The target is a putative DUF4284 family protein.

Target sequence: MSAHTEPVSIWVGDFASEAELEGYLAIDYSEIHDDDDFLASAFTQDFEIEYYDEDCREAYRAEIGGLSWQELVEPLSYAEYFADQIPDTIDEKTCVIAVYNLAFDGHITHKNGVVFVGCYEYHR

Starting minibinder sequence: RPYPFRVFPEEYRELFREILEKVRYLYEEEGLSASEIFREVFKEFRKKHPNYELIYEMISEAIRRVLQ

Backbone model:
């Protein structure tokens, strides 16, 4: 039996600046409406995410280009548990978004240049 | 770092207690998922409280404490 683990869901993307990444992720709390199942950010609308804990999100834009997906993931919290499982793809992505304690299972795996990499496990 | 532990200012402690009790009830007695709990609690509490970001943060903290 494995030790208790928790999920982390990871996306990669390409935004022109940290500010554009932050804008993609920003939730407009006043626009979370009863007739819309998804949170009110471009990110959550693109991937049809109903809820996630914003305090369990890490995201950043790398200072240099040309990094593989695996290299982009290396600086994330708890990356020692999952970084070696990340594909070593090189495709001009510069940003990573990680949502801890979310096992993303949506049907949309890429939208607007943002790609769902996978759901992995880590231990706190 | 993920999983910060939040302690809300004293003037909001009663509001947080109300949210926590509701989250616990929906989870323990009605078996709702985190998404369902969020929707029900956010819908109820934003009618009474204008700081929607605070309500979102309180619901998230309550979900962490009750559901893990």
């Amino acid at each position: 039996m494995s030790a208790h683990t928790e999920p982390v869901s990871i996306w990669v993307g390409d935004f022109a600046s940290e500010a554009e990444l932050e804008g993609y992720l920003a939730i407009d709390y006043s626009e979370i409406h009863d007739d819309d199942d998804f949170l009110a950010s471009a990110f959550t609308q693109d991937f049809e995410i109903e809820y996630y804990d914003e305090d369990c999100r890490e995201a950043y834009r790398a200072e240099i280009g040309g990094l593989s997906w695996q290299e982009l993931v290396e600086p994330l919290s708890y990356a020692e548990y999952f970084a070696d499982q990340i594909p070593d793809t090189i495709d001009e992505k510069t940003c990573v978004i990680a949502v801890y304690n979310l096992a993303f299972d949506g049907h949309i795996t890429h939208k607007n240049g943002v790609v769902f990499v996978g759901c992995y496990e880590y231990h706190r | 770092r993920p999983y910060p532990f939040r302690v809300f200012p004293e003037e909001y402690r009663e509001l947080f207690r109300e949210i926590l009790e509701k989250v616990r009830y929906l989870y323990e007695e009605e078996g709702l998922s985190a998404s369902e709990i969020f929707r029900e609690v956010f819908k109820e509490f934003r009618k009474k409280h204008p700081n929607y970001e605070l309500i979102y943060e309180m619901i998230s903290e309550a979900i962490r404490r009750v559901l893990q």

Every structure and effect described here comes from computational prediction, not from measurement.

## Candidate 1

Problem: Do the binder substitutions S35->L, R39->F and E53->L weaken the interaction with the target?

Solution: Yes, the predicted interaction weakens greatly, and the starting design remains the baseline. Originally, R39 in helix 2 hydrogen-bonds to the target backbone at D34, D36 and D37, S35 grazes target E50 and Y51, and E53 in helix 3 rests against target Y29. The variant cannot be placed reliably. Phenylalanine's inability to donate those bonds is one plausible cause.

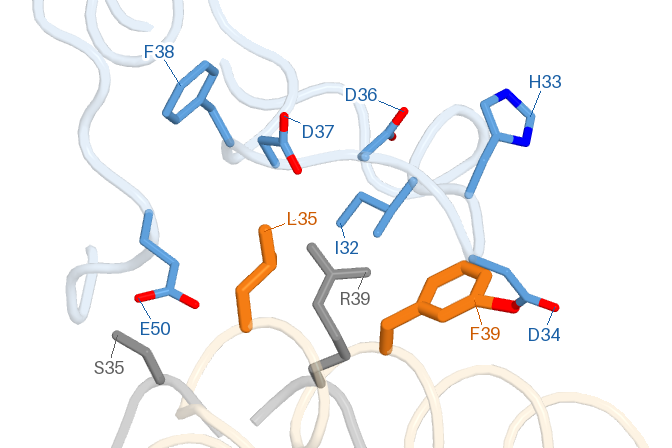
R39->F and S35->L near target D34, D36, D37 and E50, with old side chains gray, new ones orange and target residues blue. In every panel, a dashed line is a polar contact in that particular model; the text counts only contacts that most of the models share.

## Candidate 2

Problem: Does the variant with R39->K and F42->Y bind more tightly or more loosely than the baseline?

Solution: Neither; it is predicted to bind about as well, and is not kept. K39 retains the backbone bond to target D36 and forms a salt bridge with D37. Y42, also in helix 2, still touches target I32 and adds a bond to the Y29 backbone. Binder R46 gains a backbone bond to target S30 but loses its salt bridge with D34, so gains and losses may cancel.

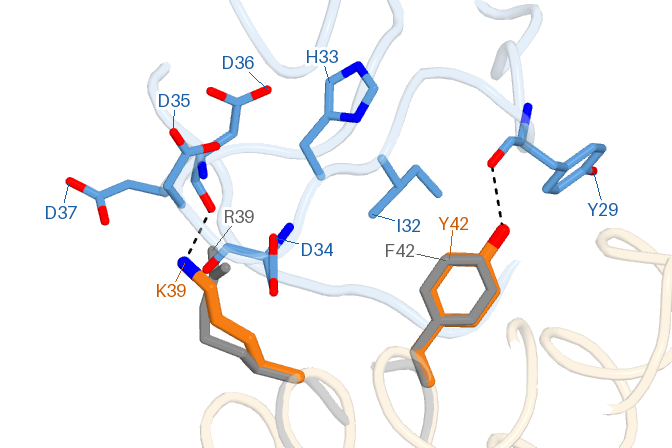
R39->K and F42->Y beside target Y29, I32, D36 and D37.

## Candidate 3

Problem: True or false: R39->T with R46->L makes this a weaker binder.

Solution: True, it becomes far weaker in the prediction, so the baseline stands. Both helix 2 arginines hydrogen-bond to the target's loop backbone, and R46 also pairs with target D34. No dependable pose emerges without them, suggesting that this acidic loop prefers long, positive side chains.

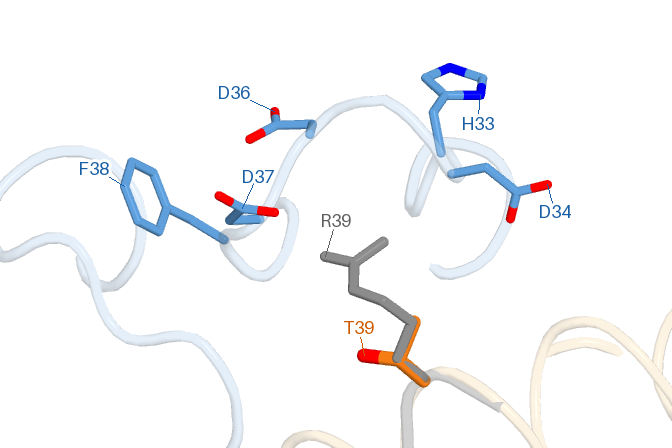
R39->T, laid onto the earlier design's pose, near target D34, D36 and D37.

## Candidate 4

Problem: Rate R1->P with K43->M: helps, hurts, or neutral?

Solution: Helps, by prediction, and both substitutions enter the baseline. Position 1 only skims the target before and after. In helix 2, K43 touches target D34 alone, whereas M43 lies against I32, H33 and D34. Binder Y56 also gains contact with target Y51, although binder R46 loses its salt bridge. Broader nonpolar packing may explain the gain, but neither substitution is tested alone.

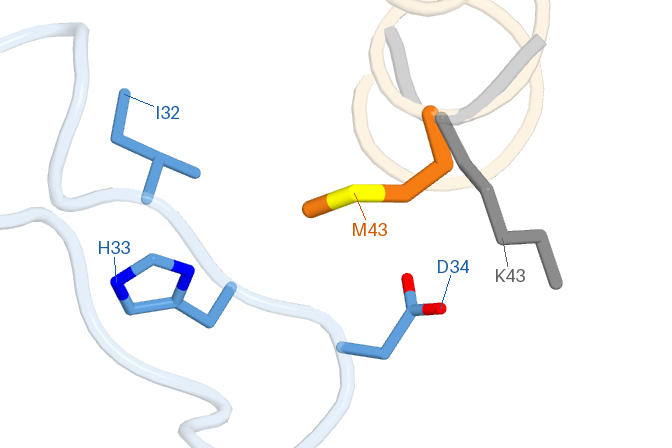
K43->M beside target I32, H33 and D34.

## Candidate 5

Problem: Do Y3->N and R39->K reduce binding to the target?

Solution: No, they increase predicted binding, and both are carried forward. In the binder's N-terminal loop, N3 gives up most of the tyrosine's packing but keeps hydrogen bonds to target N101 and Y122 and adds one to R124. K39 bonds to the target backbone at H33 and D36, where the baseline's arginine reaches only D36. The extra polar contacts may outweigh the lost ring.

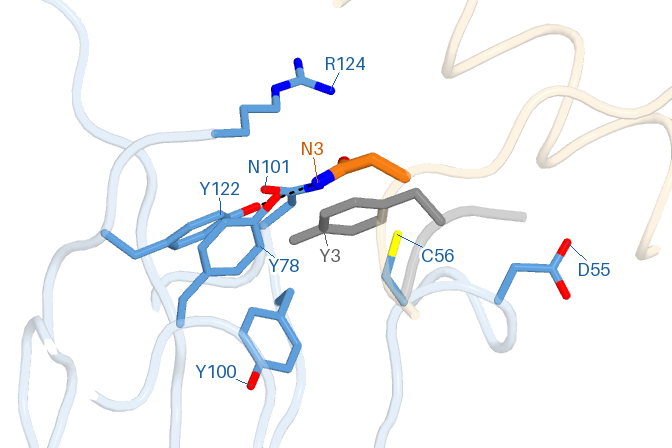
Y3->N among target Y100, N101, Y122 and R124.

## Candidate 6

Problem: Do F42->I and R64->Y weaken the interaction?

Solution: Yes, the modelled interaction weakens sharply, and both are dropped. I42 still touches target I32. In helix 3, however, R64's salt bridges with target D53 and D55 give way to a tyrosine that merely brushes target R124. Binder F38 and Y56 also lose target I32. Lost charge pairing probably contributes, even though binder R6 picks up target D53.

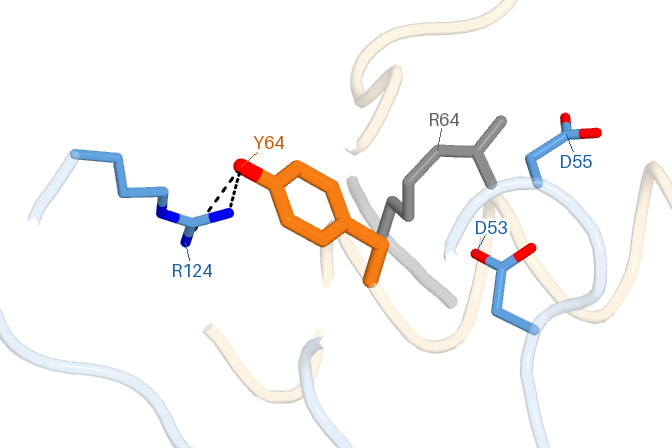
R64->Y near target D53, D55 and R124.

## Candidate 7

Problem: With P2->M, N3->D and F38->L, does the binder hold the target more tightly or more loosely?

Solution: Much more loosely, the prediction says, so the baseline stays. P2's packing against target C56, S77, Y78 and Y100 disappears, as do N3's hydrogen bonds. In helix 2, F38 spans target I32, L39 and Y51, while the smaller leucine reaches only Y51. Two patches suffer together, so the blame cannot be assigned to one.

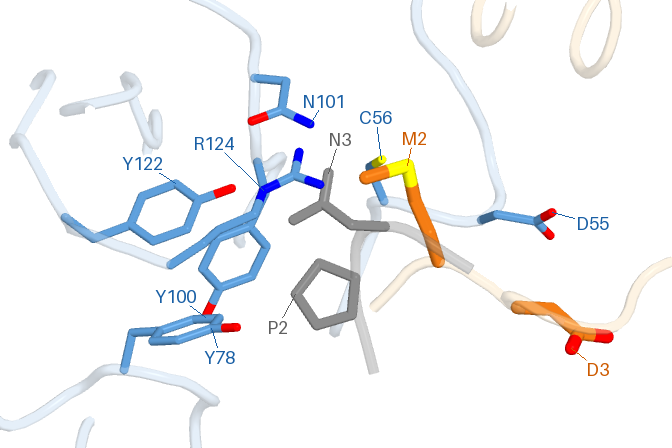
P2->M and N3->D near target C56, Y78, Y100, N101 and Y122.

## Candidate 8

Problem: True or false: N3->T with Y52->I makes this a weaker binder.

Solution: True, it is predicted to be weaker, and is set aside. T3 loses the hydrogen bonds to target N101, Y122 and R124 and only grazes D55. In helix 3, I52 preserves the tyrosine's contacts with target Y29 and S30. The likelier cause is therefore position 3, where threonine lacks asparagine's amide.

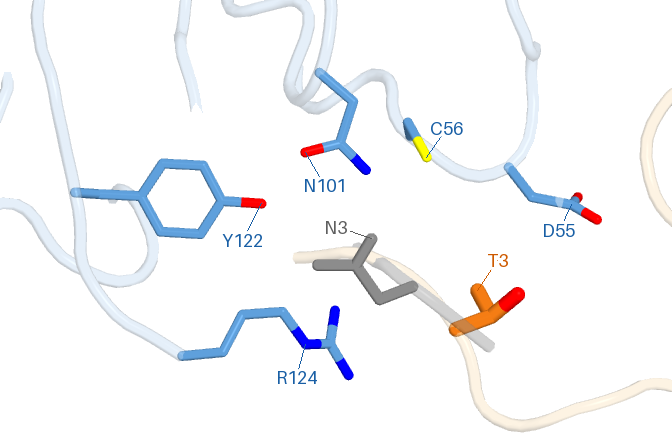
N3->T near target D55, N101, Y122 and R124.

## Candidate 9

Problem: Rate R6->K with F38->Q: helps, hurts, or neutral?

Solution: Hurts predicted binding badly, and neither is kept. K6 maintains the N-terminal loop's salt bridge with target D55. Q38 keeps target Y51 but loses I32 and L39, while binder K39 loses its bond to target H33. A polar amide seems a poor replacement for a ring in this hydrophobic patch.

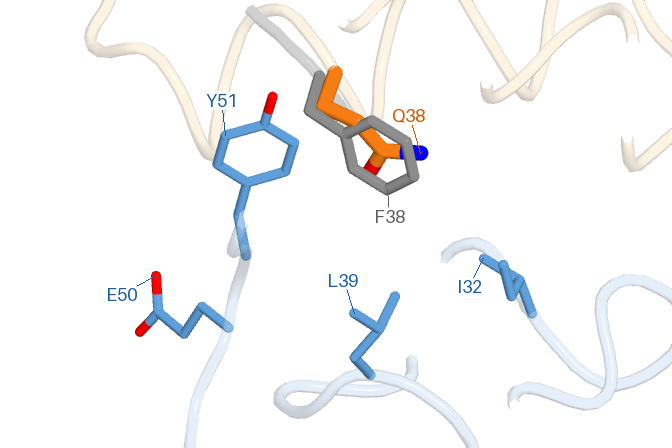
F38->Q beside target I32, L39 and Y51.

## Candidate 10

Problem: Do E53->M and R64->Y reduce binding to the target?

Solution: Yes, they greatly reduce computed binding, leaving the baseline unchanged. There, E53 touches target Y29 and R64 pairs with target D53 and D55; the variant has no trustworthy pose to compare. Another setback involving R64->Y suggests that this positive charge matters, though the substitution never appears alone.

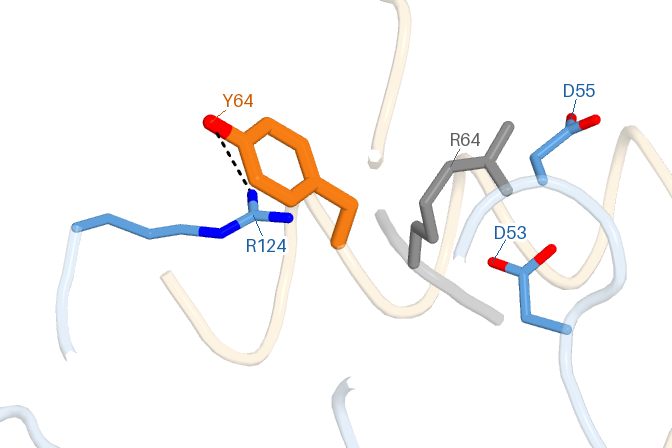
R64->Y with target D53, D55 and R124.

## Candidate 11

Problem: Do S35->F, F42->L and Y52->M weaken the interaction?

Solution: Yes, the predicted interaction is far weaker, and all three are discarded. Unlike the small serine, F35 packs widely, including against target I32, L39 and Y51, but binder F38 loses target I32 and L39. L42 now scarcely reaches target I32, and M52 lets go of target Y29 and S30. The new ring may be crowding out established contacts.

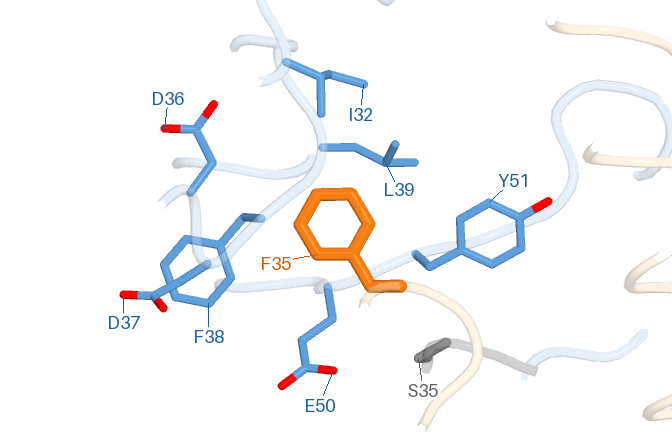
S35->F among target I32, D37, L39, E50 and Y51.

## Candidate 12

Problem: Does the variant with A34->N, S35->A and F42->Y bind more tightly or more loosely than the baseline?

Solution: More tightly, as modelled, and it becomes the baseline. In helix 2, N34 still rests on target Y51, and A35 remains at the fringe. Y42 keeps target I32 while its hydroxyl bonds to the Y29 backbone. That bond is a plausible contributor, but it also forms in candidate 2 without net benefit, so the accompanying residues may matter.

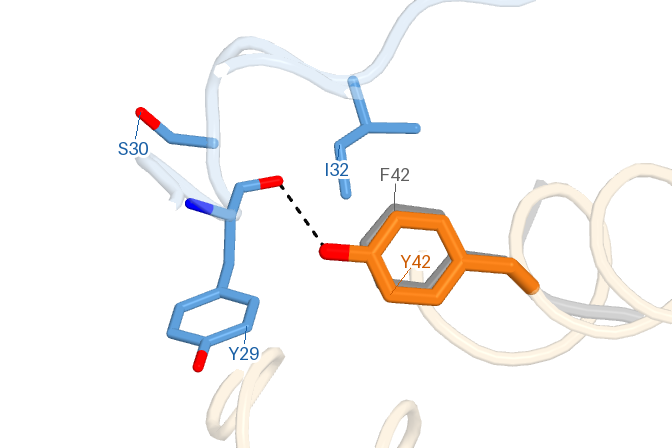
F42->Y beside target Y29, S30 and I32.

## Candidate 13

Problem: True or false: F16->L with Y56->P makes this a weaker binder.

Solution: True, expected binding falls steeply, and the baseline holds. Position 16 in helix 1 makes no lasting target contact either way. Y56 in helix 3 nestles among target I27, Y29, I32, L39, Y51 and E54 and bonds to the backbone of target Y52. Proline retains only target Y29 and, lacking a backbone NH, may also distort the helix.

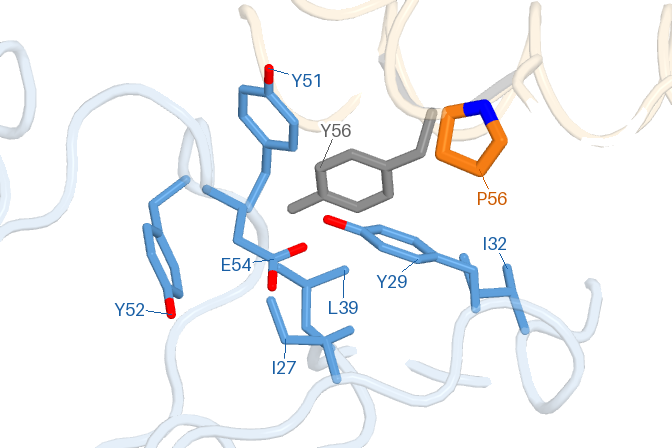
Y56->P among target I27, Y29, I32, L39 and Y51.

## Candidate 14

Problem: Rate P4->F, S60->N and Q68->N together: helps, hurts, or neutral?

Solution: Hurts, according to the prediction, so none is adopted. P4 touches target D55, whereas F4 reaches target C56, Y78, Y100, Y122 and R124. Binder N3 shifts to target D55, losing its bonds to N101 and Y122. In helix 3, N60 keeps serine's bond to target Y51 and adds one to D53, while terminal residue 68 stays peripheral. These contacts do not clearly explain the decline.

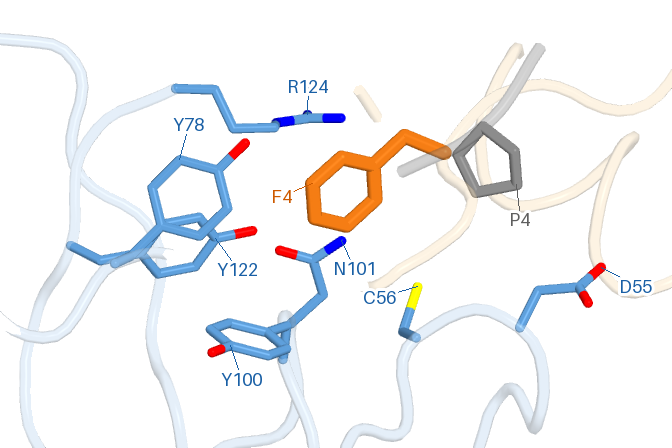
P4->F near target D55, Y78, Y100 and Y122.

## Candidate 15

Problem: Do Y56->P and I59->V reduce binding to the target?

Solution: Yes, they reduce predicted binding severely, and both are rejected. P56 again touches only target Y29, and binder F38 loses target I32 and L39. Position 59 in helix 3 has no stable target contact with either side chain. The resemblance to candidate 13 points to Y56->P as the probable cause.

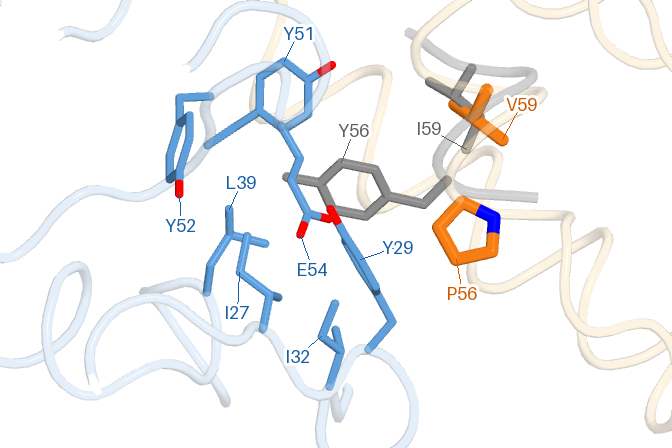
Y56->P and I59->V with target Y29, I32, L39 and Y51.

## Candidate 16

Problem: Do E53->P and Y56->F weaken the interaction?

Solution: Yes, the computed interaction is much weaker, so the baseline remains. The variant has no reliable placement. Phenylalanine lacks the hydroxyl that bonds to the backbone of target Y52, while proline, replacing a residue that touches target Y29, could disturb helix 3. Either or both may be responsible.

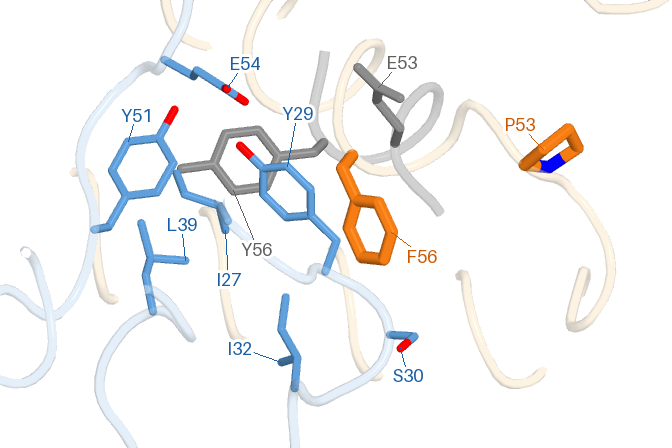
Y56->F and E53->P near target I27, Y29, I32 and Y51.

## Candidate 17

Problem: With P4->F, L20->I and E40->R, does the binder hold the target more tightly or more loosely?

Solution: Neither; predicted binding is about the same, and the baseline is retained. Positions 20 and 40, in helices 1 and 2, stay off the interface. F4 again trades target D55 for the patch around Y78, Y100 and Y122, while binder N3 loses its bonds to target N101 and Y122. New packing may simply offset lost hydrogen bonds.

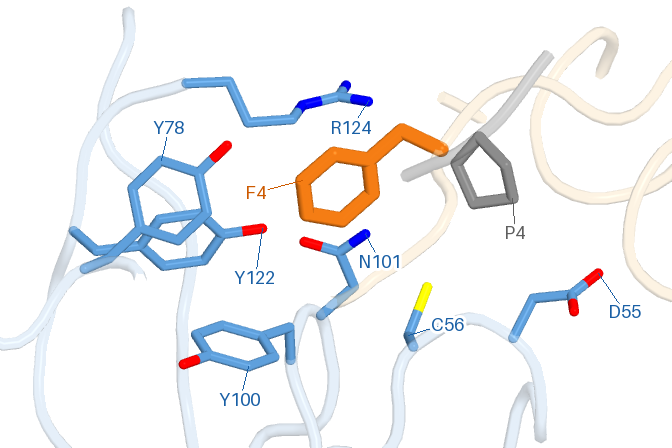
P4->F beside target Y78, Y100, N101 and Y122.

## What the target wants

The best design is candidate 12, predicted to bind far better than the start. It carries R1->P, Y3->N, A34->N, S35->A, R39->K, F42->Y and K43->M.

Final sequence: PPNPFRVFPEEYRELFREILEKVRYLYEEEGLSNAEIFKEVYMEFRKKHPNYELIYEMISEAIRRVLQ

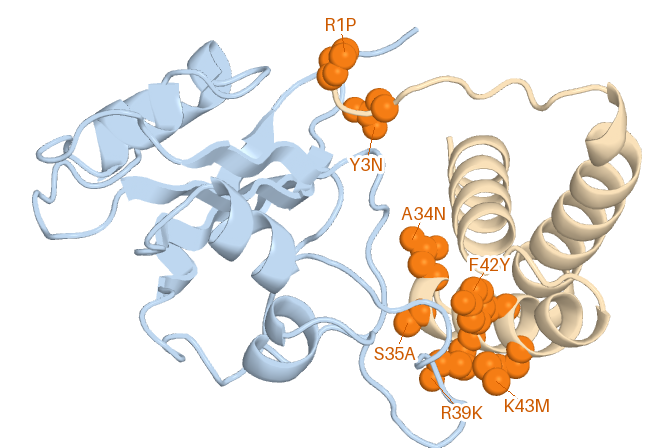
The whole final complex, with the target pale blue, the binder pale orange and side chains that differ from the start as orange spheres.

The predictions favor an aromatic core, with binder F38 and Y56 covering target I32, L39 and Y51. Around it they favor positive side chains: K39 and R46 bonding to the backbone of the target's acidic loop, R64 pairing with target D53 and D55, and R6 with target D55. Binder Y42 and M43 add a backbone bond and packing along that acidic loop. At the N-terminus, the preferred arrangement has P2 against target Y78 and Y100, and the N3 amide bonding to target N101, Y122 and R124.

Although substitutions are only tested in groups, the predictions argue against prolines at binder positions 53 and 56, bulky residues at 35, losing the ring at 38, 42 or 56, and removing the positive charge at 39, 46 or 64. They give no net reward here to added rings that displace existing contacts.